The target is an NADPH-dependent FMN reductase-like domain-containing protein.

Target sequence: MVSKNQWIQLMHLRRYVMAETPLKVMGLSGSIGRASKNGMLVDLALSKAESKGADVIFWDLQEKPLPLVGEEGCWSNPIVKEFQELAASCDAFLVSSPEYHGTMSGVMKNTFDWVYENHVGGKVFGLMSTLGGMSNSNTLNHMRIMLRWLHANPVSQQLALGHVKEAFAEDGSLVDETMDQRLENLVDSVLKTAEMYRSS

Starting antibody Fv, numbered sequentially along each chain: VH: EVKLVESGGGLGQPGGSLRLSCATSGFPFFNFIFNWARQPPGKALEWLGFILNKKNGETTEYSASVKGRFTISRDNSQGILYLQMNTLRAEDSATYYCARNKGFLMAYWGQGTSVTVSS VL: DVLMTQTPLSLPVSLGDQASISCRFSQSLEDEEGNNYVEWYLQKSGQSPKLLIYKASNRFSGVPDRFSGSGSGTDFTLKISRVEAEDLGVYYCFQLFDPTFTFGGGTKLEIK

Co-folded model of the target and the binder:
Amino acid sequence: MVSKNQWIQLMHLRRYVMAETPLKVMGLSGSIGRASKNGMLVDLALSKAESKGADVIFWDLQEKPLPLVGEEGCWSNPIVKEFQELAASCDAFLVSSPEYHGTMSGVMKNTFDWVYENHVGGKVFGLMSTLGGMSNSNTLNHMRIMLRWLHANPVSQQLALGHVKEAFAEDGSLVDETMDQRLENLVDSVLKTAEMYRSS
Amino acid sequence: EVKLVESGGGLGQPGGSLRLSCATSGFPFFNFIFNWARQPPGKALEWLGFILNKKNGETTEYSASVKGRFTISRDNSQGILYLQMNTLRAEDSATYYCARNKGFLMAYWGQGTSVTVSS
Amino acid sequence: DVLMTQTPLSLPVSLGDQASISCRFSQSLEDEEGNNYVEWYLQKSGQSPKLLIYKASNRFSGVPDRFSGSGSGTDFTLKISRVEAEDLGVYYCFQLFDPTFTFGGGTKLEIK
Repeated sequence: MVSKNQWIQLMHLRRYVMAETPLKVMGLSGSIGRASKNGMLVDLALSKAESKGADVIFWDLQEKPLPLVGEEGCWSNPIVKEFQELAASCDAFLVSSPEYHGTMSGVMKNTFDWVYENHVGGKVFGLMSTLGGMSNSNTLNHMRIMLRWLHANPVSQQLALGHVKEAFAEDGSLVDETMDQRLENLVDSVLKTAEMYRSS
Repeated sequence: EVKLVESGGGLGQPGGSLRLSCATSGFPFFNFIFNWARQPPGKALEWLGFILNKKNGETTEYSASVKGRFTISRDNSQGILYLQMNTLRAEDSATYYCARNKGFLMAYWGQGTSVTVSS
Repeated sequence: DVLMTQTPLSLPVSLGDQASISCRFSQSLEDEEGNNYVEWYLQKSGQSPKLLIYKASNRFSGVPDRFSGSGSGTDFTLKISRVEAEDLGVYYCFQLFDPTFTFGGGTKLEIK
């Protein structure tokens, strides 16, 4: 039974995300496959944001691939233009890269090669990474360097999800409750910070 | 793509039971609150109840018209929402809709499934 | 249960007319911080309902700006500044302040 007080508390926790207009949040994965473990982590983060009332968008590289910068015709590519305009319309971003050779994937770097300060500058980011072995902060630190150049504002909370093959339960939730709480806190911080920036 | 599809509607008998299903895809099911609503032919929408998400204990609440007769449940691993309708009455004849929340908003609705309880 | 009255039940219009739909409630739907937990839905013939307005006055994503919601406490209004053909259907107000939520009786917006 859900009492009136419990319902009001649930609505109170969601209200600042939905004050006048919902926050718009883009998910970006450093893997092409949305069903990859890294893509699943981005989807989970976006679903936590949406369950709190945000508008969410996953940029699916299988459906809308981005060319390498320097490929013939890349500067007139309509998919790139669509990506840039969509990113410019968002208030915040939830981003995860697999760690390859101690840093972000080439897919993640190429994705960010296409956006500039006028698309993402001043906007709020939540950063995640996926690792096959023990977690570490290398990929996250490199992404923070990249985002600083873009004038973006990643929150201090972050998540490095180690042992990624075993990290998800059958229902898609994170097996480790501590990791799930860290993801919840990351998403909450991104939404709260983005709302503060929008209303200031 | 968020998708919800109701099924299990059909003919029921007064005093009997039916179970409706709402199959979902395109999102992590366990994170979301769901509602059931119905609409008798030619009449207004009626909210029936909700079920909270996994983090909030999957607690249910019901309208007075169905409390004690209907039960909402969820299977998080298969991503299916259920409505168990017991002690059916003629006034339960309606199109039944499932809806997924976005925050507290019923933002995504299925197409509905029809239930007819013979008089 | 929160008692509510939605008026009118039928609203015949010509295309381009302004339309106004009212909901009144037996209790205030306003919380201590001034939020009003009233929504407006449109159901077109043969379709499932679609959300238009939340928190009394906020347009849901993709809803044209000719739709506006207003009111507080117990009295709420949905206005359509210039009715278009795609606006025809049945409009419902909905309260979600207290968990025994209720839809209004509906207002059929139809051509004269």

All structures and binding effects described here are computed predictions, and none has been measured.

## Variant 1: VH P28H/K55A

VH P28, in CDR-H1, rests against target S47, while VH K55, in CDR-H2, hydrogen-bonds to target Q181 and touches E184. Mutating both improves predicted binding, making this the baseline. VH H28 hydrogen-bonds to target D43 and lies against L44 and S47, whereas VH A55 only grazes target E184. The histidine's polar reach plausibly explains the gain, though neither mutation is isolated.

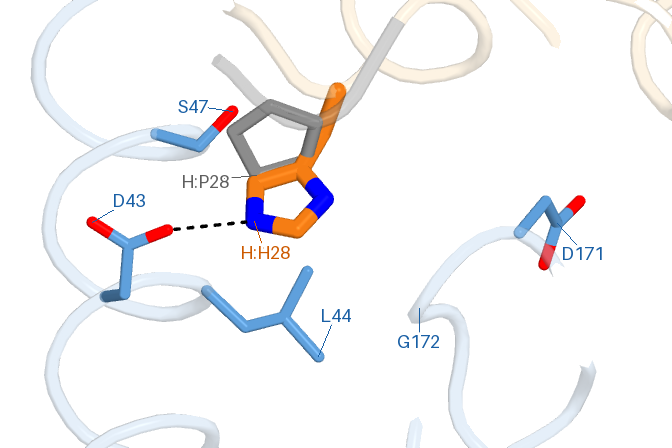
VH P28H near target D43, L44 and S47, with the old side chain gray, the new one orange and target residues blue. Dashes in these pictures mark polar contacts in a single prediction; a bond that most other predictions lack is treated as absent in the text.

## Variant 2: VH H28G/L52I, VL E33D/Y54I

VH H28 holds target D43, VL E33 pairs with target R15, and VL Y54 touches target M18 and the E20 backbone; VH L52 has no consistent partner. This variant is far less likely to bind, by the model, and cannot be placed reliably. Removing or shortening three contacting side chains probably costs too much.

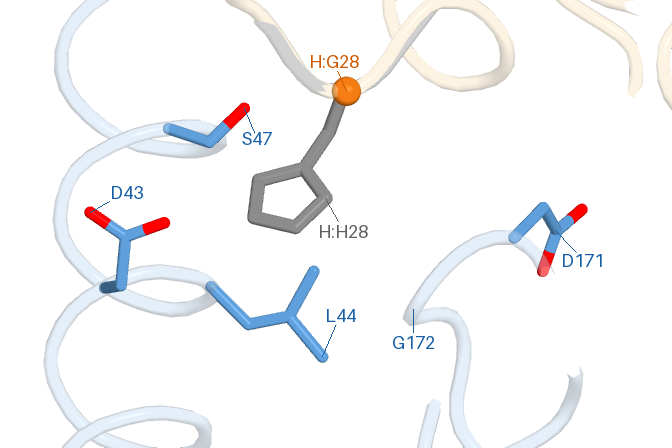
VH H28G laid onto the baseline pose, near target D43, L44 and S47.

## Variant 3: VH L52M/G103E, VL N58Y/L96W

VH G103, in CDR-H3, bonds backbone to backbone with target S51. VL N58 touches target E20, VL L96 bonds through its backbone to target R14, and VH L52 is free. Predicted affinity falls sharply. The pose shifts, with VL W96 against target L10, L13, R14 and V17, and VH E103 lacking the glycine's bond. Added bulk probably displaces the antibody.

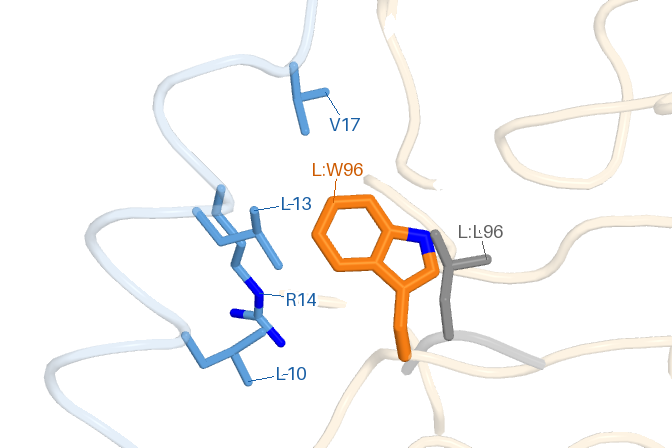
VL L96W with target L10, L13, R14 and V17.

## Variant 4: VH K102E/F104S, VL Y37F/Y54W

In CDR-H3, VH K102 forms a salt bridge with target D55, and VH F104 lies on target L10 and R14. VL Y37 and Y54 meet target R14 and M18, respectively. The set is predicted to destabilize the complex severely, and no dependable pose emerges. An acid facing target D55 and the loss of VH F104's ring are both plausible causes.

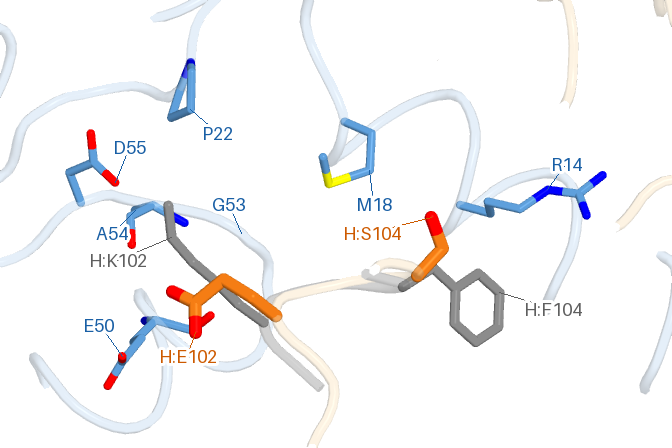
VH K102E/F104S laid onto the baseline pose, near target R14, M18 and D55.

## Variant 5: VH Y108L

VH Y108, at the end of CDR-H3, only brushes target E50. With leucine, predicted binding is essentially unchanged, so the baseline stays. The new side chain finds no regular partner, suggesting that the tyrosine contributes little.

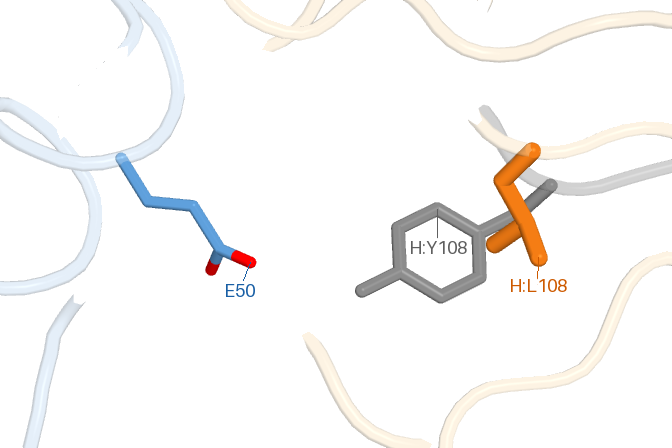
VH Y108L near target E50.

## Variant 6: VH A55H

VH A55 sits just within reach of target E184. Histidine is expected neither to help nor to hurt appreciably, and alanine is retained. The ring does settle against target E184, but VH N31 loses a hydrogen bond to target K48, perhaps offsetting any benefit.

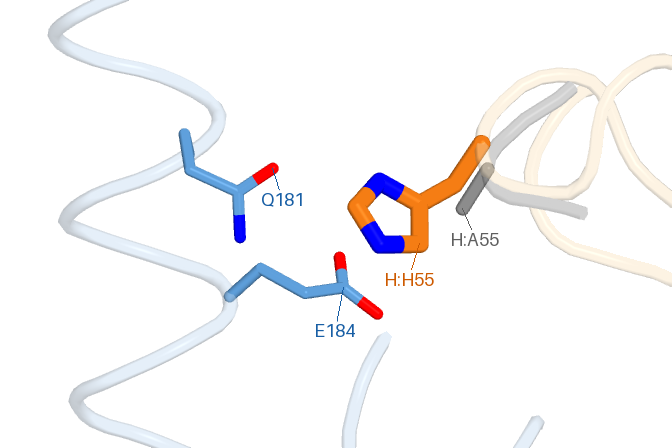
VH A55H beside target Q181 and E184.

## Variant 7: VH R100G/L105P, VL Y37R/P99I

VH R100 pairs with target E50, and VH L105 grazes target M18. VL Y37 lies on target R14, and VL P99 on target W7. Predicted binding is greatly reduced, with no trustworthy pose. Possible causes include the deleted salt bridge, an arginine facing target R14, and loop shapes altered by adding or removing proline.

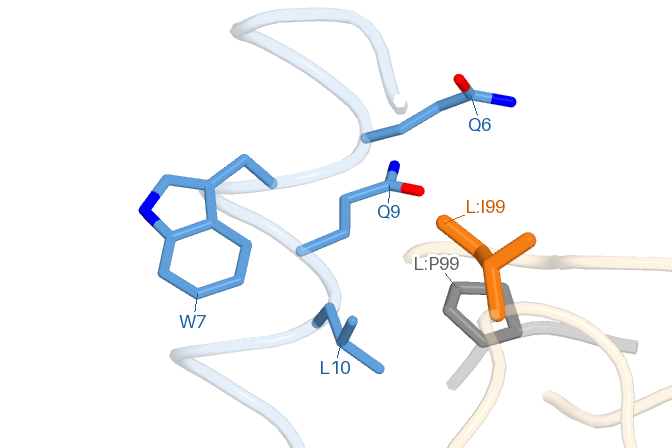
VL P99I with target Q6, W7, Q9 and L10.

## Variant 8: VH F32L, VL Y37V

Both mutations replace aromatic rings: VH F32 covers target E50 and S51, and VL Y37 leans on target R14. Predicted affinity falls steeply. VH L32 no longer engages the target, and VL V37 hardly reaches target R14. These smaller side chains presumably cannot span the gap to either helix.

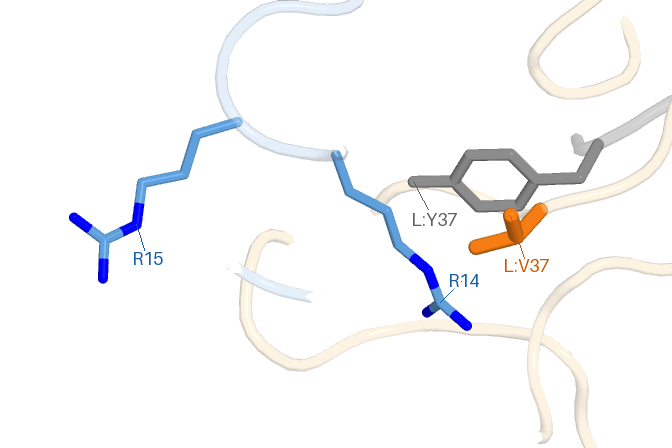
VL Y37V near target R14 and R15.

## Variant 9: VH N31D

VH N31, in CDR-H1, hydrogen-bonds to target S47, K48 and, through the backbone, S51. Aspartate is predicted to stabilize the complex and enters the baseline. It keeps the bond to target S47 and forms a salt bridge with K48. That charge pair, added with little change in shape, apparently outweighs repulsion from nearby target E184.

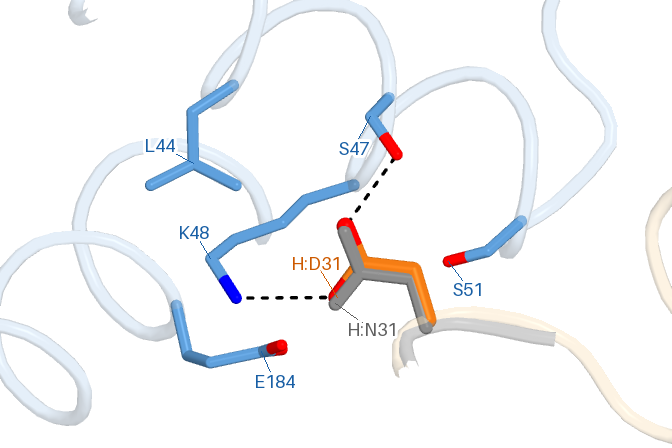
VH N31D among target S47, K48, S51 and E184.

## Variant 10: VH F30I, VL E32L

VH F30 nestles between target L44 and the D171–S173 loop, while VL E32, in CDR-L1, pairs with target R15. The variant is less likely to bind, by the model. Neither replacement holds a contact, and VH H28 loses its bond to target D43. Lost ring packing, lost charge or both could be responsible.

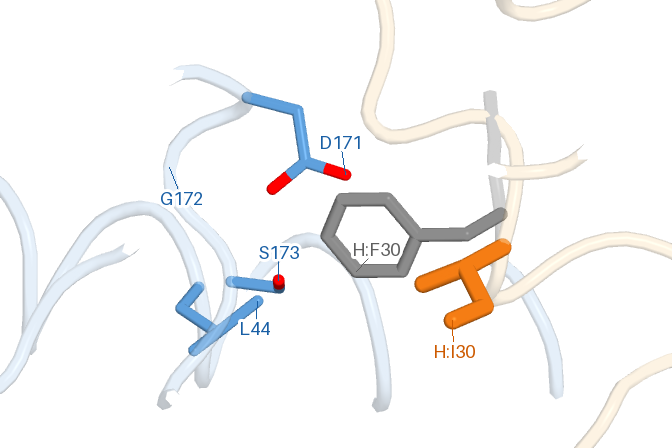
VH F30I near target L44, D171, G172 and S173.

## Variant 11: VH H28K/K102I

VH H28 hydrogen-bonds to target D43, and VH K102 reaches past target G53 to pair with D55. Together the mutations are expected to hurt badly. VH K28 keeps the histidine's neighbors and forms a salt bridge with target D43, but VH I102 touches only target G53. Losing the D55 pairing is the likelier cause, consistent with variant 4.

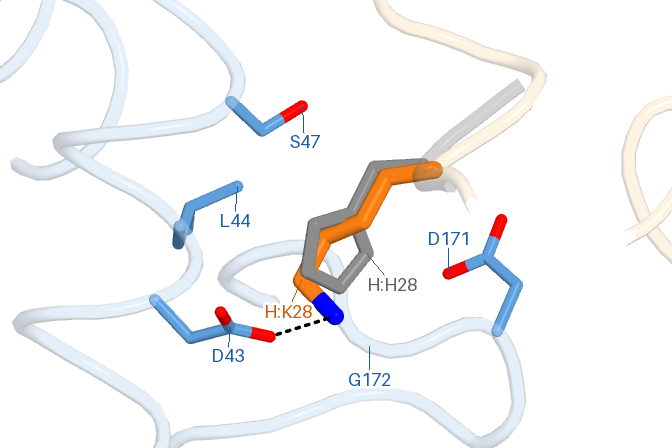
VH H28K with target D43, L44 and S47.

## Variant 12: VH D31E

VH D31 engages target S47 and K48. Lengthening it leaves predicted affinity about level, so aspartate stays. Glutamate preserves the salt bridge and touches target L44, but gives up the S47 bond and approaches D180 as well as E184. Charge seems to matter more here than length.

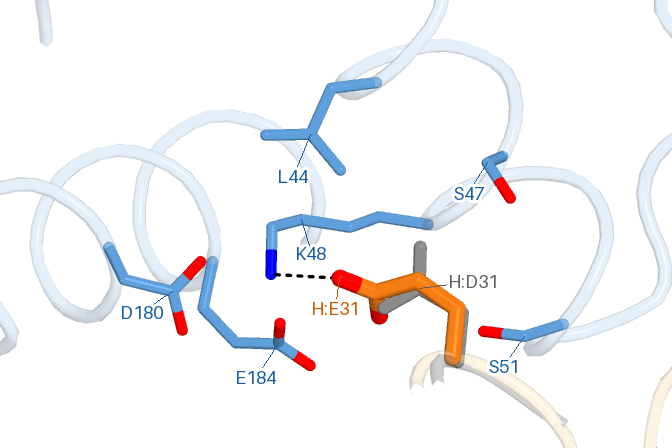
VH D31E among target L44, K48, D180 and E184.

## Variant 13: VH F32I/Y108I, VL Y54I/D98E

VH F32 lies on target E50 and S51, and framework residue VL Y54 hydrogen-bonds to the target E20 backbone. VH Y108 and VL D98 only skim target E50 and W7, respectively. Predicted binding is much reduced. All three isoleucines lack contacts, while VL E98 remains marginal. Since VH 108 tolerated leucine, suspicion falls mainly on the other two lost rings.

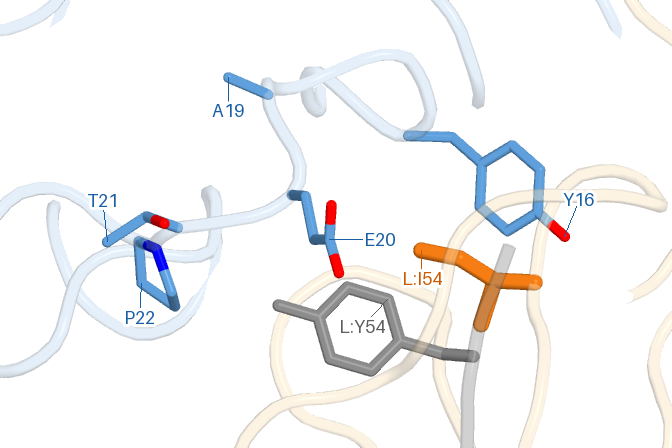
VL Y54I near target A19, E20 and T21.

## Variant 14: VH F34M, VL F60Y/L96T/F101Q

In CDR-L3, VL L96 bonds through its backbone to target R14, and VL F101 touches target W7. VH F34 and VL F60 have no consistent target contact. Predicted affinity rises, and all four mutations join the baseline. VL T96's backbone now bonds to target W7, which VL Q101 still touches, and CDR-H2 gains contacts with target M1, V2 and L10. The target's N-terminal segment may sit better, but no single mutation can be credited.

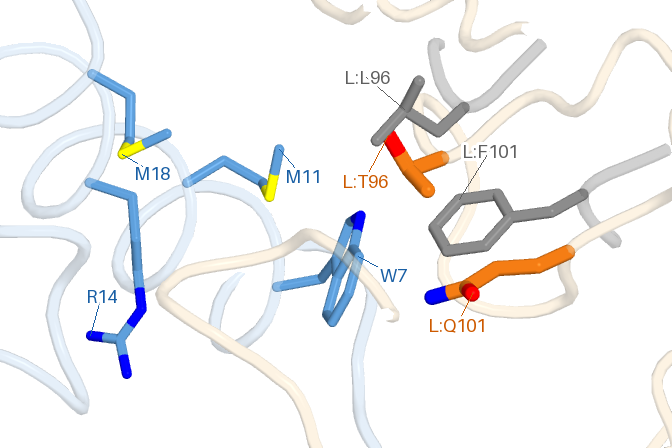
VL L96T/F101Q with target W7, M11, R14 and M18.

## Variant 15: VH T59E/R100L, VL T96V/P99A

VH T59 touches target M1 and V2, and VH R100 pairs with target E50. VL T96 bonds to target W7, and VL P99 contacts target V2 and W7. The combination is predicted to destabilize the complex. VH E59 bonds to the target M1 backbone, but the E50 salt bridge disappears, VL V96 loses its hydrogen bond and VL A99 keeps only target W7. These losses probably outweigh the new bond.

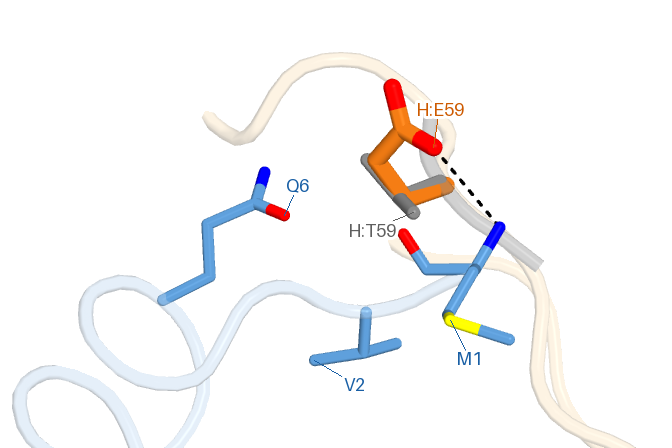
VH T59E near target M1, V2 and Q6.

## Variant 16: VH F32L, VL P99V

VH F32 covers target E50 and S51, while VL P99 lies against target V2 and W7. By the model, this variant is much less likely to bind. VH L32 again loses contact, and VL V99 retains only target V2. Every replacement of VH F32 accompanies a large predicted loss, implicating the ring, although it is never mutated alone.

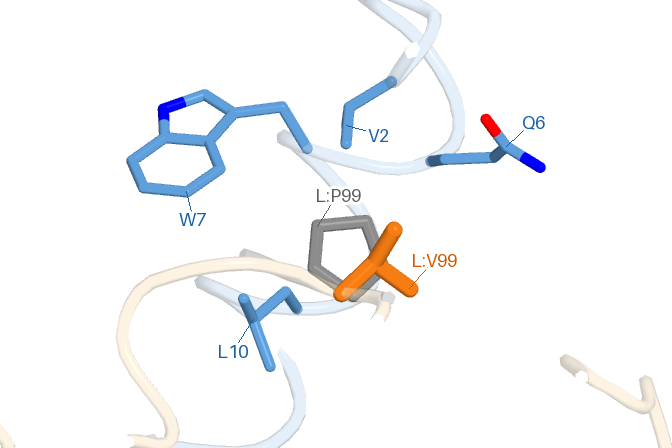
VL P99V with target V2, W7 and L10.

## Variant 17: VH H28P/A55K, VL T96G/Q101F

VH H28 bonds to target D43, VH A55 touches target E184, and VL T96 and Q101 both engage target W7. Three of these positions revert to their starting residues, and VL 96 becomes glycine. Predicted binding is strongly reduced. VH K55 regains target Q181 and VL F101 still touches target W7, but VH P28 cannot bond to target D43, and VL G96's backbone switches to target R14. Undoing parts of two earlier gains probably explains the drop.

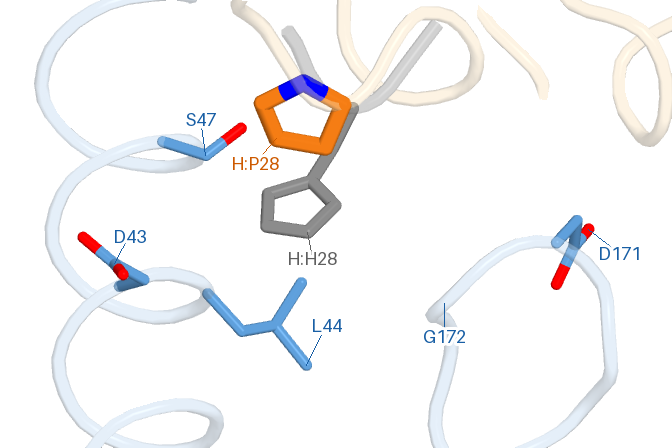
VH H28P near target D43, L44 and S47.

## The resulting design

Variant 14 is the best overall, carrying VH P28H/N31D/F34M/K55A and VL F60Y/L96T/F101Q. Its modelled interface is confident, and its predicted binding is greatly improved over the start.

Final sequence: VH: EVKLVESGGGLGQPGGSLRLSCATSGFHFFDFIMNWARQPPGKALEWLGFILNKANGETTEYSASVKGRFTISRDNSQGILYLQMNTLRAEDSATYYCARNKGFLMAYWGQGTSVTVSS VL: DVLMTQTPLSLPVSLGDQASISCRFSQSLEDEEGNNYVEWYLQKSGQSPKLLIYKASNRYSGVPDRFSGSGSGTDFTLKISRVEAEDLGVYYCFQTFDPTQTFGGGTKLEIK

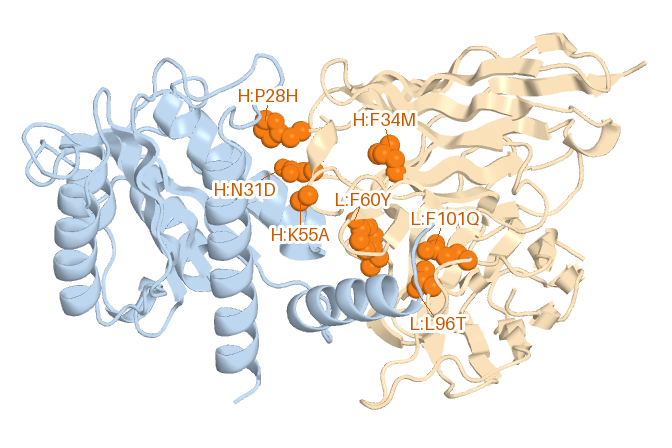
The whole final complex, with the target pale blue, the antibody pale orange and side chains that differ from the start as orange spheres.

Along the target's D43–S51 helix and the following strand, the predictions favor complementary polar groups: histidine at VH 28 for D43, an acid at VH 31 for K48, arginine at VH 100 for E50 and lysine at VH 102 for D55. Aromatic rings at VH 30 and 32 supply the packing, and glycine at VH 103 lets the backbone approach target S51.

Around the target's N-terminal helix, they favor keeping VH F104 and VL Y37 and Y54 against M11, R14 and M18, with glutamates in CDR-L1 near R15. Target W7 suits the CDR-L3 combination of VL T96, P99 and Q101. VH 55 and 108 appear to tolerate some variation.

The changes to avoid, judging mostly from combined mutations, are trading contacting rings for aliphatic side chains, neutralizing or reversing the CDR-H3 charges, and adding bulk at VH 103 or VL 96.